Q: What are the starting sequences, and how does the binder sit?

Target, a heavy-metal-associated domain-containing protein from Cytobacillus: MSETTLHIKGMTCEKCVEAIENSLLAINGVERALVDLNEETAVVQYDQNQVKEQQLKDAVQNTGYQLGQ

Starting design, a 93-residue minibinder: HNLHRPITEEAAKAMIGVLKEFYKKVEKYADDPKAREVLADMEDFMDRLENEALPLIEVMSMYNKIDRKLDKVNPEISSEFAKEMVKLIKAEM

Co-folded model of the target and the binder:
């Protein structure tokens, strides 16, 4: 079980939070996704044997948001 | 995955059971206003699960809202809640 923190640029609304959380949670191997609008982060707990961090990044980008550092 | 499909009645009953279990745990923190918000959200979620055929995407949104708030009350409880609820959510996908 692994955890990563993704930094997400331009999150401005709760619907954005919901979209990102739902997209991440729908991935096989993701156990939990907690988005914090104020910190502009998503903390993702996942099974590294089923999903790779790049798949998590792709899922966020596919919702229309850019990843930051 | 069709996230707009209503969850099964069996899943709704199981989720209500989990919500009732964790409601009791969160009641112990009722002096904290954040915990009272969680309790209210859990009550609303259980009511909707009992009275509506909720789409999976709506179930996921209501779950995530509670998890975010509960994590600020007691992260150990939120982690246990997430394990139980995500198992049921994933089974409906």
């Amino acid at each position: 079980m692994s955890e990563t923190t993704l930094h997400i640029k331009g999150m401005t609304c709760e619907k954005c939070v919901e979209a990102i959380e739902n997209s991440l949670l729908a991935i096989n191997g993701v156990e939990r996704a907690l988005v914090d609008l104020n910190e502009e982060t998503a903390v993702v707990q996942y099974d590294q044997n089923q999903v790779k961090e790049q798949q998590l990044k792709d899922a966020v980008q596919n919702t229309g948001y850019q990843l930051g550092q | 995955h069709n996230l707009h499909r209503p969850i099964t009645e069996e899943a709704a009953k199981a989720m209500i059971g989990v919500l009732k279990e964790f409601y009791k745990k969160v009641e112990k923190y009722a002096d904290d206003p954040k915990a009272r918000e969680v309790l209210a959200d859990m009550e609303d979620f259980m009511d909707r699960l009992e009275n509506e055929a909720l789409p999976l995407i709506e179930v996921m949104s209501m779950y995530n809202k509670i998890d975010r708030k509960l994590d600020k009350v007691n992260p150990e409880i939120s982690s246990e809640f997430a394990k139980e609820m995500v198992k049921l959510i994933k089974a409906e996908m």

A: All structures and outcomes here come from computation, with no affinity measured. The binder uses its third and fourth helices. Binder M60, Y63, V86 and K90 gather around target L25, while binder S61 and N64 hydrogen-bond to target N22, on the same target helix. Binder D67 and D71 form salt bridges with target R32, on a strand. Each variant is compared with its parent, the best design up to that point.

Q: Is predicted binding better after the binder mutations D67S and K90Q?

A: No, it's far worse. In the parent, D67 on helix 3 pairs with target R32, and K90 on helix 4 hydrogen-bonds to the backbone of target L25, I27 and V30. Both charges disappear, and the variant cannot be placed reliably. Either mutation could be responsible.

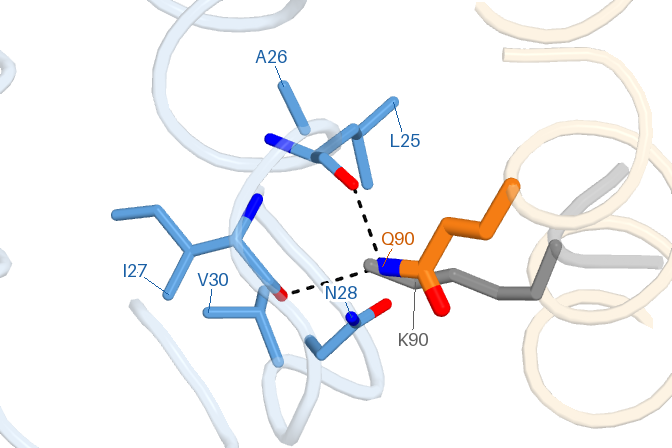
K90Q beside target L25, I27 and V30, with the old side chain gray, the new one orange and target residues blue. In every panel, a dashed line is a polar contact in that particular model; only those that persist from model to model count as bonds in the text.

Q: Is Y63V predicted to bind worse than the parent?

A: Yes, it binds worse in the model. Y63, on helix 3, rests against target L25, and with valine the binding position becomes uncertain. A short, branched side chain may suit this helical site poorly.

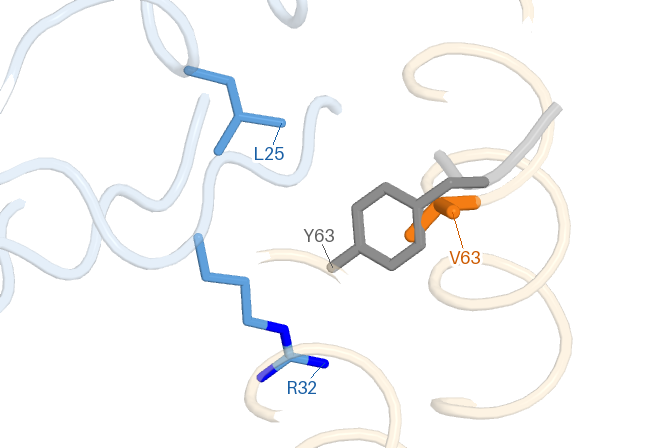
Y63V with target L25 and R32.

Q: Consider M60L with M93F. Does the pair raise, lower or preserve predicted binding?

A: Lowers it sharply. M60 on helix 3 lies against target N22 and L25, and the terminal M93 against target A26. Both replacements are hydrophobic but less adaptable in shape than methionine. No dependable complex emerges, and their effects can't be separated.

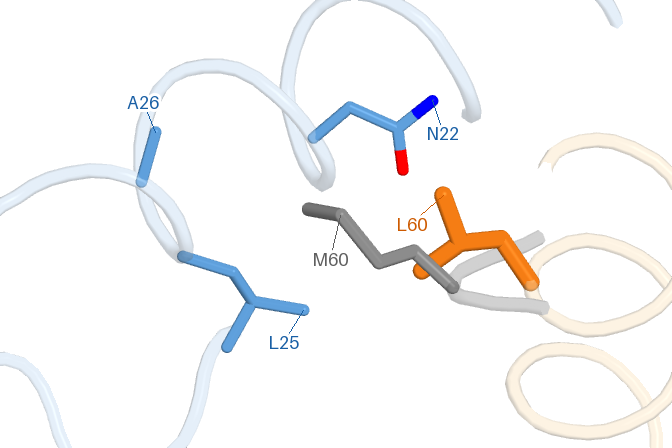
M60L with target N22, L25 and A26.

Q: Is the K90R variant expected to be a stronger binder?

A: No, weaker, and its placement is uncertain. Arginine keeps the charge, so charge alone seems insufficient. Lysine's compact tip probably fits among the backbone carbonyls of target L25, I27 and V30 better than a broad guanidinium group.

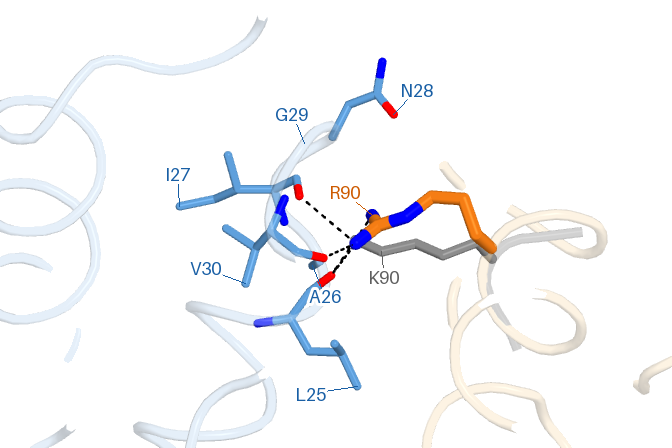
K90R with target L25, I27 and V30.

Q: Does the model give better binding after Y63H?

A: Better, yes, and this becomes the parent. Tyrosine touches target L25, whereas histidine makes no lasting contact with the target, so contacts don't explain the gain. Given the valine result, a smaller but still flat ring may suit the position.

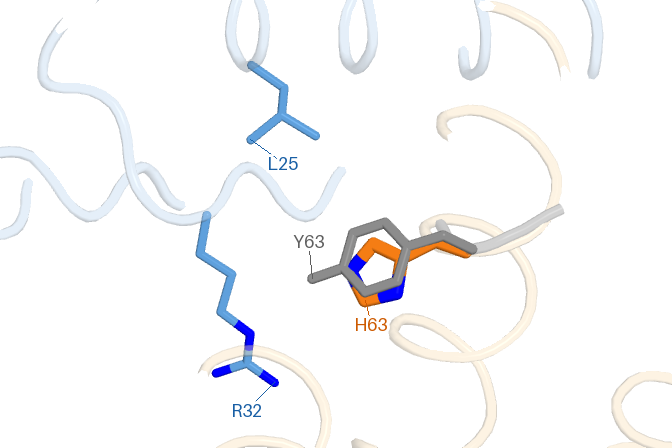
Y63H with target L25 and R32.

Q: Does M93V make a worse binder than this parent?

A: Yes, far worse by prediction. Methionine reaches target A26 from the binder's tail, and valine loses that contact. The position may need a longer, more flexible side chain.

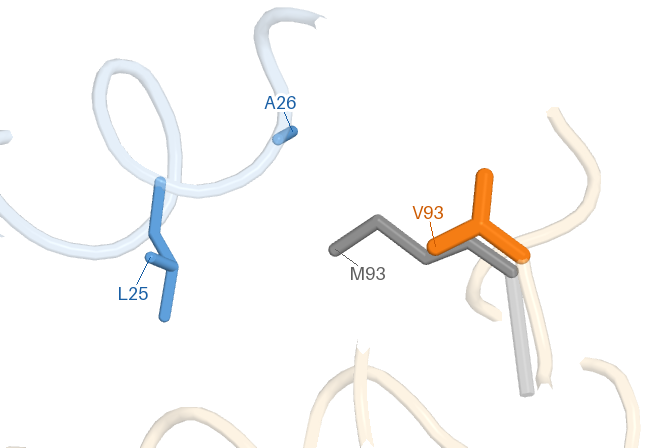
M93V with target L25 and A26.

Q: What does N64A do to computed binding?

A: Lowers it greatly. In this parent, N64 on helix 3 sits against target E21, and alanine does too. The polar amide is gone, but the contacts offer no clear reason for so large a drop.

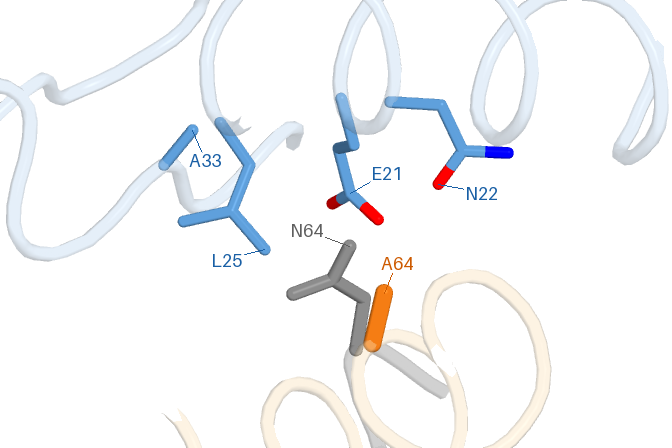
N64A with target E21, N22, L25 and A33.

Q: Is D67S on its own a stronger binder?

A: No, it's predicted to be much weaker, with no reliable placement. Aspartate forms a salt bridge with target R32 and touches target L34. Serine is shorter and neutral, so the lost charge pair is a likely cause. This mutation can do heavy damage without K90Q.

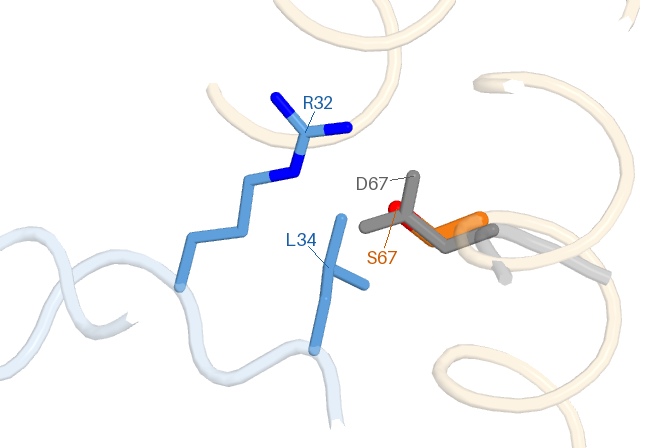
D67S with target R32 and L34.

Q: Is modelled binding better after D71N and S78A?

A: Yes, and both are carried forward. On helix 3, N71 replaces the salt bridge to target R32 with a hydrogen bond and stays against target L34. On helix 4, A78 gives up serine's hydrogen bond to R32 and only grazes it. With binder D67 supplying a charge, R32 may not need so many polar partners. Neither mutation can be credited alone.

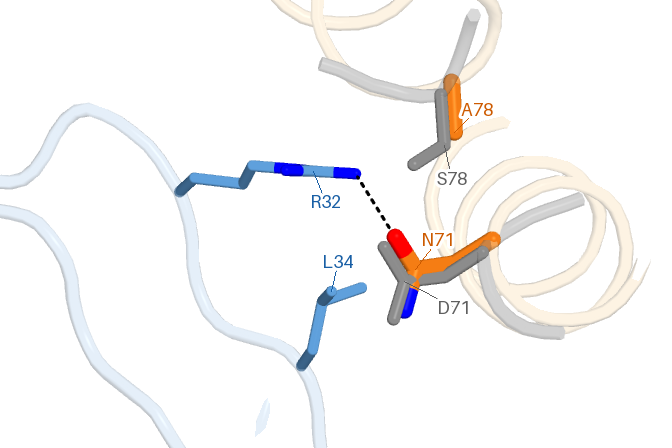
D71N and S78A with target R32 and L34.

Q: Is H1T with M60W predicted to be worse than the new parent?

A: Yes, far worse. H1, at the binder's start, only brushes target A26 and N28, and threonine loses even that. M60 spans target N22, L25 and A26, but tryptophan keeps only L25. Binder S61 and N64 lose their hydrogen bonds to N22, with N64 bonding instead to target E21 and the A33 backbone. The bulky ring may displace helix 3, though H1T could contribute.

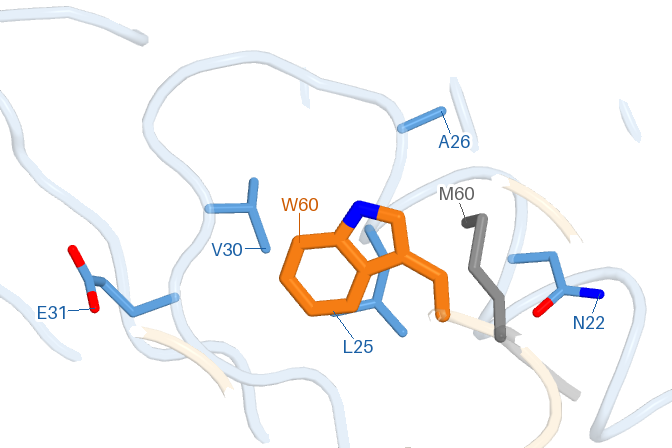
M60W with target N22, L25 and A26.

Q: Consider N64Q with D67A. Where does predicted binding go?

A: Far down, and the complex is too uncertain to read. Glutamine lengthens a side chain that hydrogen-bonds to target N22, while alanine removes the salt bridge to target R32. Judging from D67S, the latter could be enough.

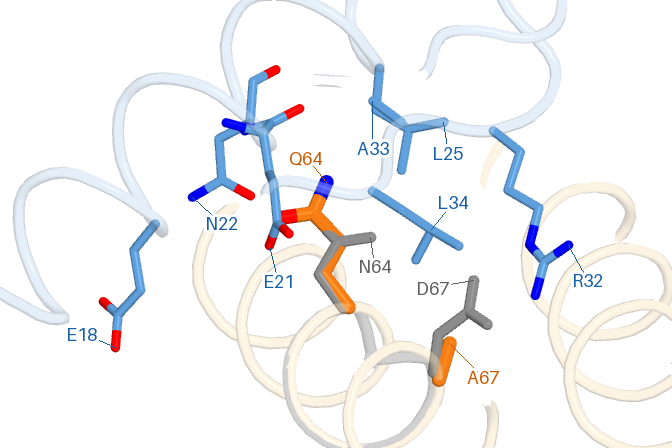
N64Q and D67A, laid onto the earlier design's pose, with target E21, N22, R32 and L34.

Q: Is the variant with S61G and M93Q stronger?

A: No, it's expected to bind about as well, so the parent stays. Glycine on helix 3 loses serine's hydrogen bond to target N22, and binder R68 fits less closely against target E21. Glutamine, long and unbranched like methionine, hydrogen-bonds to the backbone of target A26. The changes may offset each other, or each may matter little.

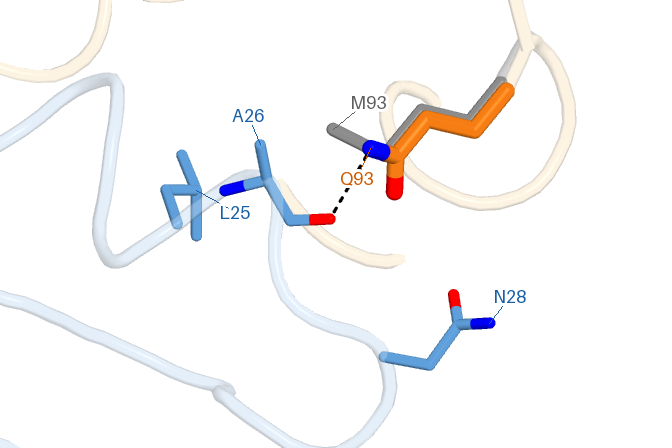
M93Q with target L25, A26 and N28.

Q: Is predicted binding better after M60W with S79E?

A: No, it's much worse. Position 79, on helix 4, only skims target R32 with either side chain. Tryptophan again keeps target L25 while losing N22 and A26, and binder S61 and N64 again let go of N22. The same disruption with a different accompanying mutation points toward M60W, without isolating it.

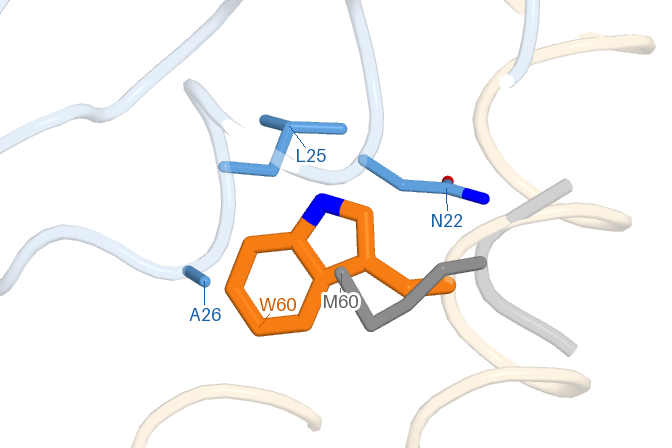
M60W with target N22, L25 and A26.

Q: Does K20D bind worse than the parent?

A: No, about the same in the prediction, and it isn't kept. Binder position 20 lies on helix 1, where neither side chain holds any contact with the target. That probably explains why reversing the charge matters so little.

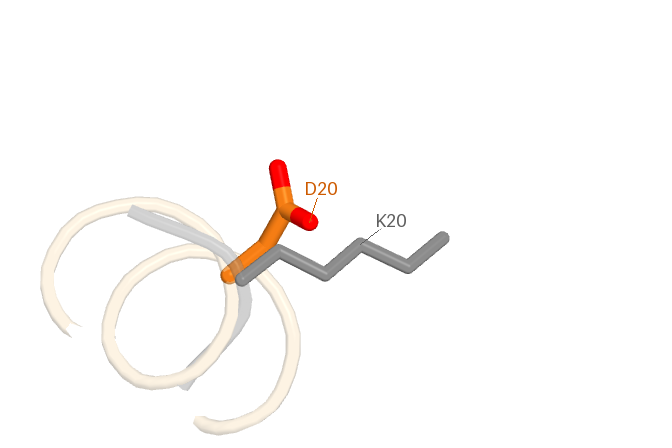
K20D, with no target residue close enough to be drawn.

Q: Do M60Q and K90I together raise, lower or preserve computed binding?

A: They lower it greatly. Q60 trades methionine's contacts with target N22, L25 and A26 for a hydrogen bond to the L25 backbone. I90 touches target E31, but its hydrocarbon side chain cannot reproduce lysine's bonds to the target backbone. Binder S61 and N64 also lose their bonds to N22. Either mutation could drive the decline.

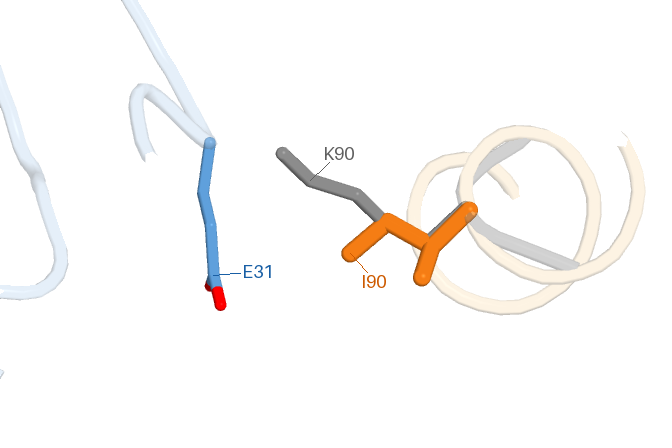
K90I with target E31, the old binder laid onto the new pose.

Q: Is R68Y a stronger binder in the model?

A: No, far weaker. From helix 3, R68 forms salt bridges with target E14 and E21 and lies along target V17. Tyrosine instead touches and hydrogen-bonds to target D36. A neutral ring apparently can't replace a long, positive side chain on this acidic patch.

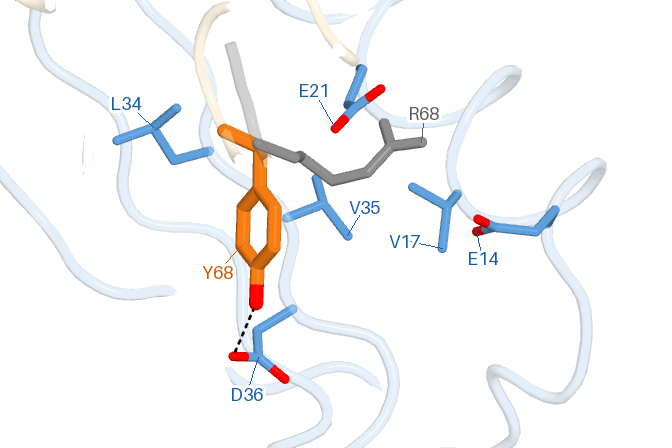
R68Y with target E14, V17, E21 and D36.

Q: Is binding expected to be better after N64K and A78W?

A: No, far worse, with no trustworthy placement. N64 sits against target E21 and bonds to target N22, while A78 is just within reach of target R32. Both replacements are larger, so crowding is plausible at either site.

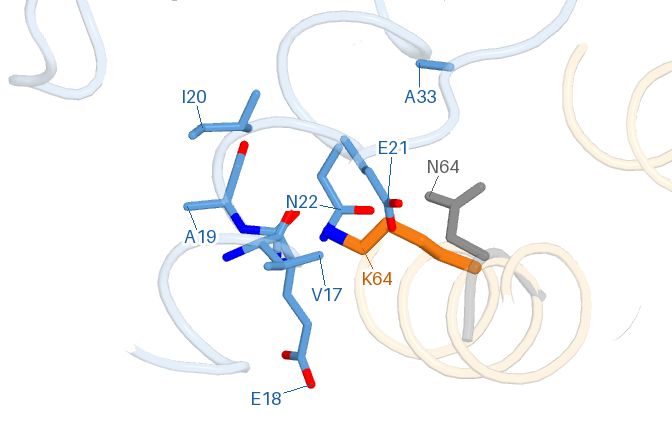
N64K, laid onto the earlier design's pose, with target E18, E21 and N22.

Q: Is N64G worse than the parent?

A: No, it's predicted to bind better, and it becomes the parent. Glycine gives up the hydrogen bond to target N22 and scarcely meets target E21, and binder M60 leaves target A26. However, binder I57 now touches target N22, S61 touches target E18, and K90 regains contact with target L25. Removing the side chain may let the helices settle differently. Alanine fared badly here, so smallness alone isn't the explanation.

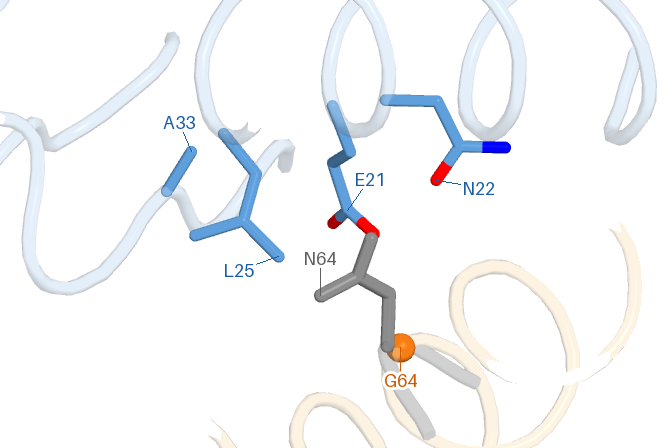
N64G with target E21, N22, L25 and A33.

Q: Consider D67E. What happens to predicted binding?

A: It falls. Glutamate keeps the salt bridge to target R32 and the contact with target L34, but binder N71 loses its hydrogen bond to R32. The extra methylene may disturb the arrangement that lets both binder residues engage that arginine.

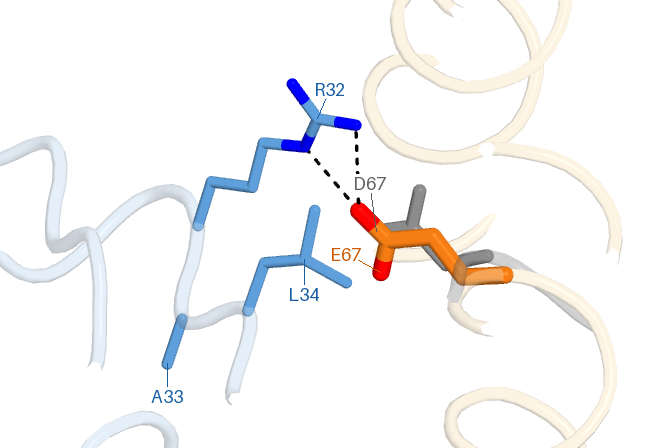
D67E with target R32, A33 and L34.

Q: Which design is best overall?

A: The one carrying Y63H, N64G, D71N and S78A. It is predicted to bind far better than the start, and its modelled interface is well defined.

Its sequence: HNLHRPITEEAAKAMIGVLKEFYKKVEKYADDPKAREVLADMEDFMDRLENEALPLIEVMSMHGKIDRKLNKVNPEIASEFAKEMVKLIKAEM

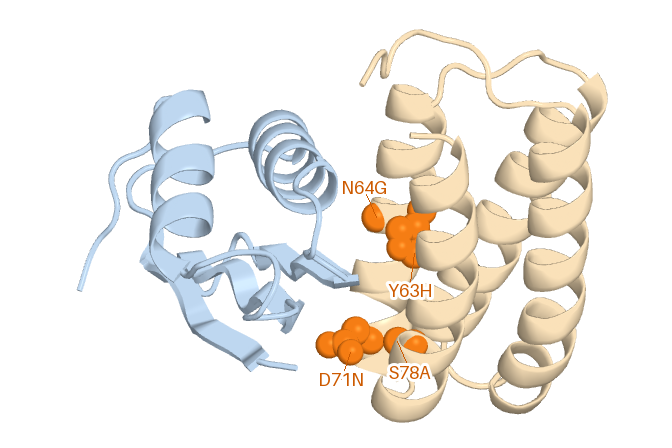
The final complex, with the target pale blue, the binder pale orange and side chains that differ from the start as orange spheres.

Q: What does this target want from a binder?

A: The predictions favor charged side chains of the right shape at binder positions 67, 68 and 90: aspartate for target R32, arginine for target E14 and E21, and lysine for the backbone of target L25, I27 and V30. Even the charge-preserving D67E and K90R lose ground.

They also favor methionine at binder 60, against target N22 and L25, although every replacement there comes with another mutation. Binder 93 appears to need a long, unbranched side chain that reaches target A26. Histidine is preferred at binder 63 and glycine at 64, while N71 and A78 are favored as a pair near target R32. Binder K72, bridging to target D36, and V86, against target L25 and E31, contribute contacts but are untested.

The predictions argue against removing the charge at binder 67 or 68, against valine at 63 or 93, against alanine at 64, and probably against tryptophan at 60.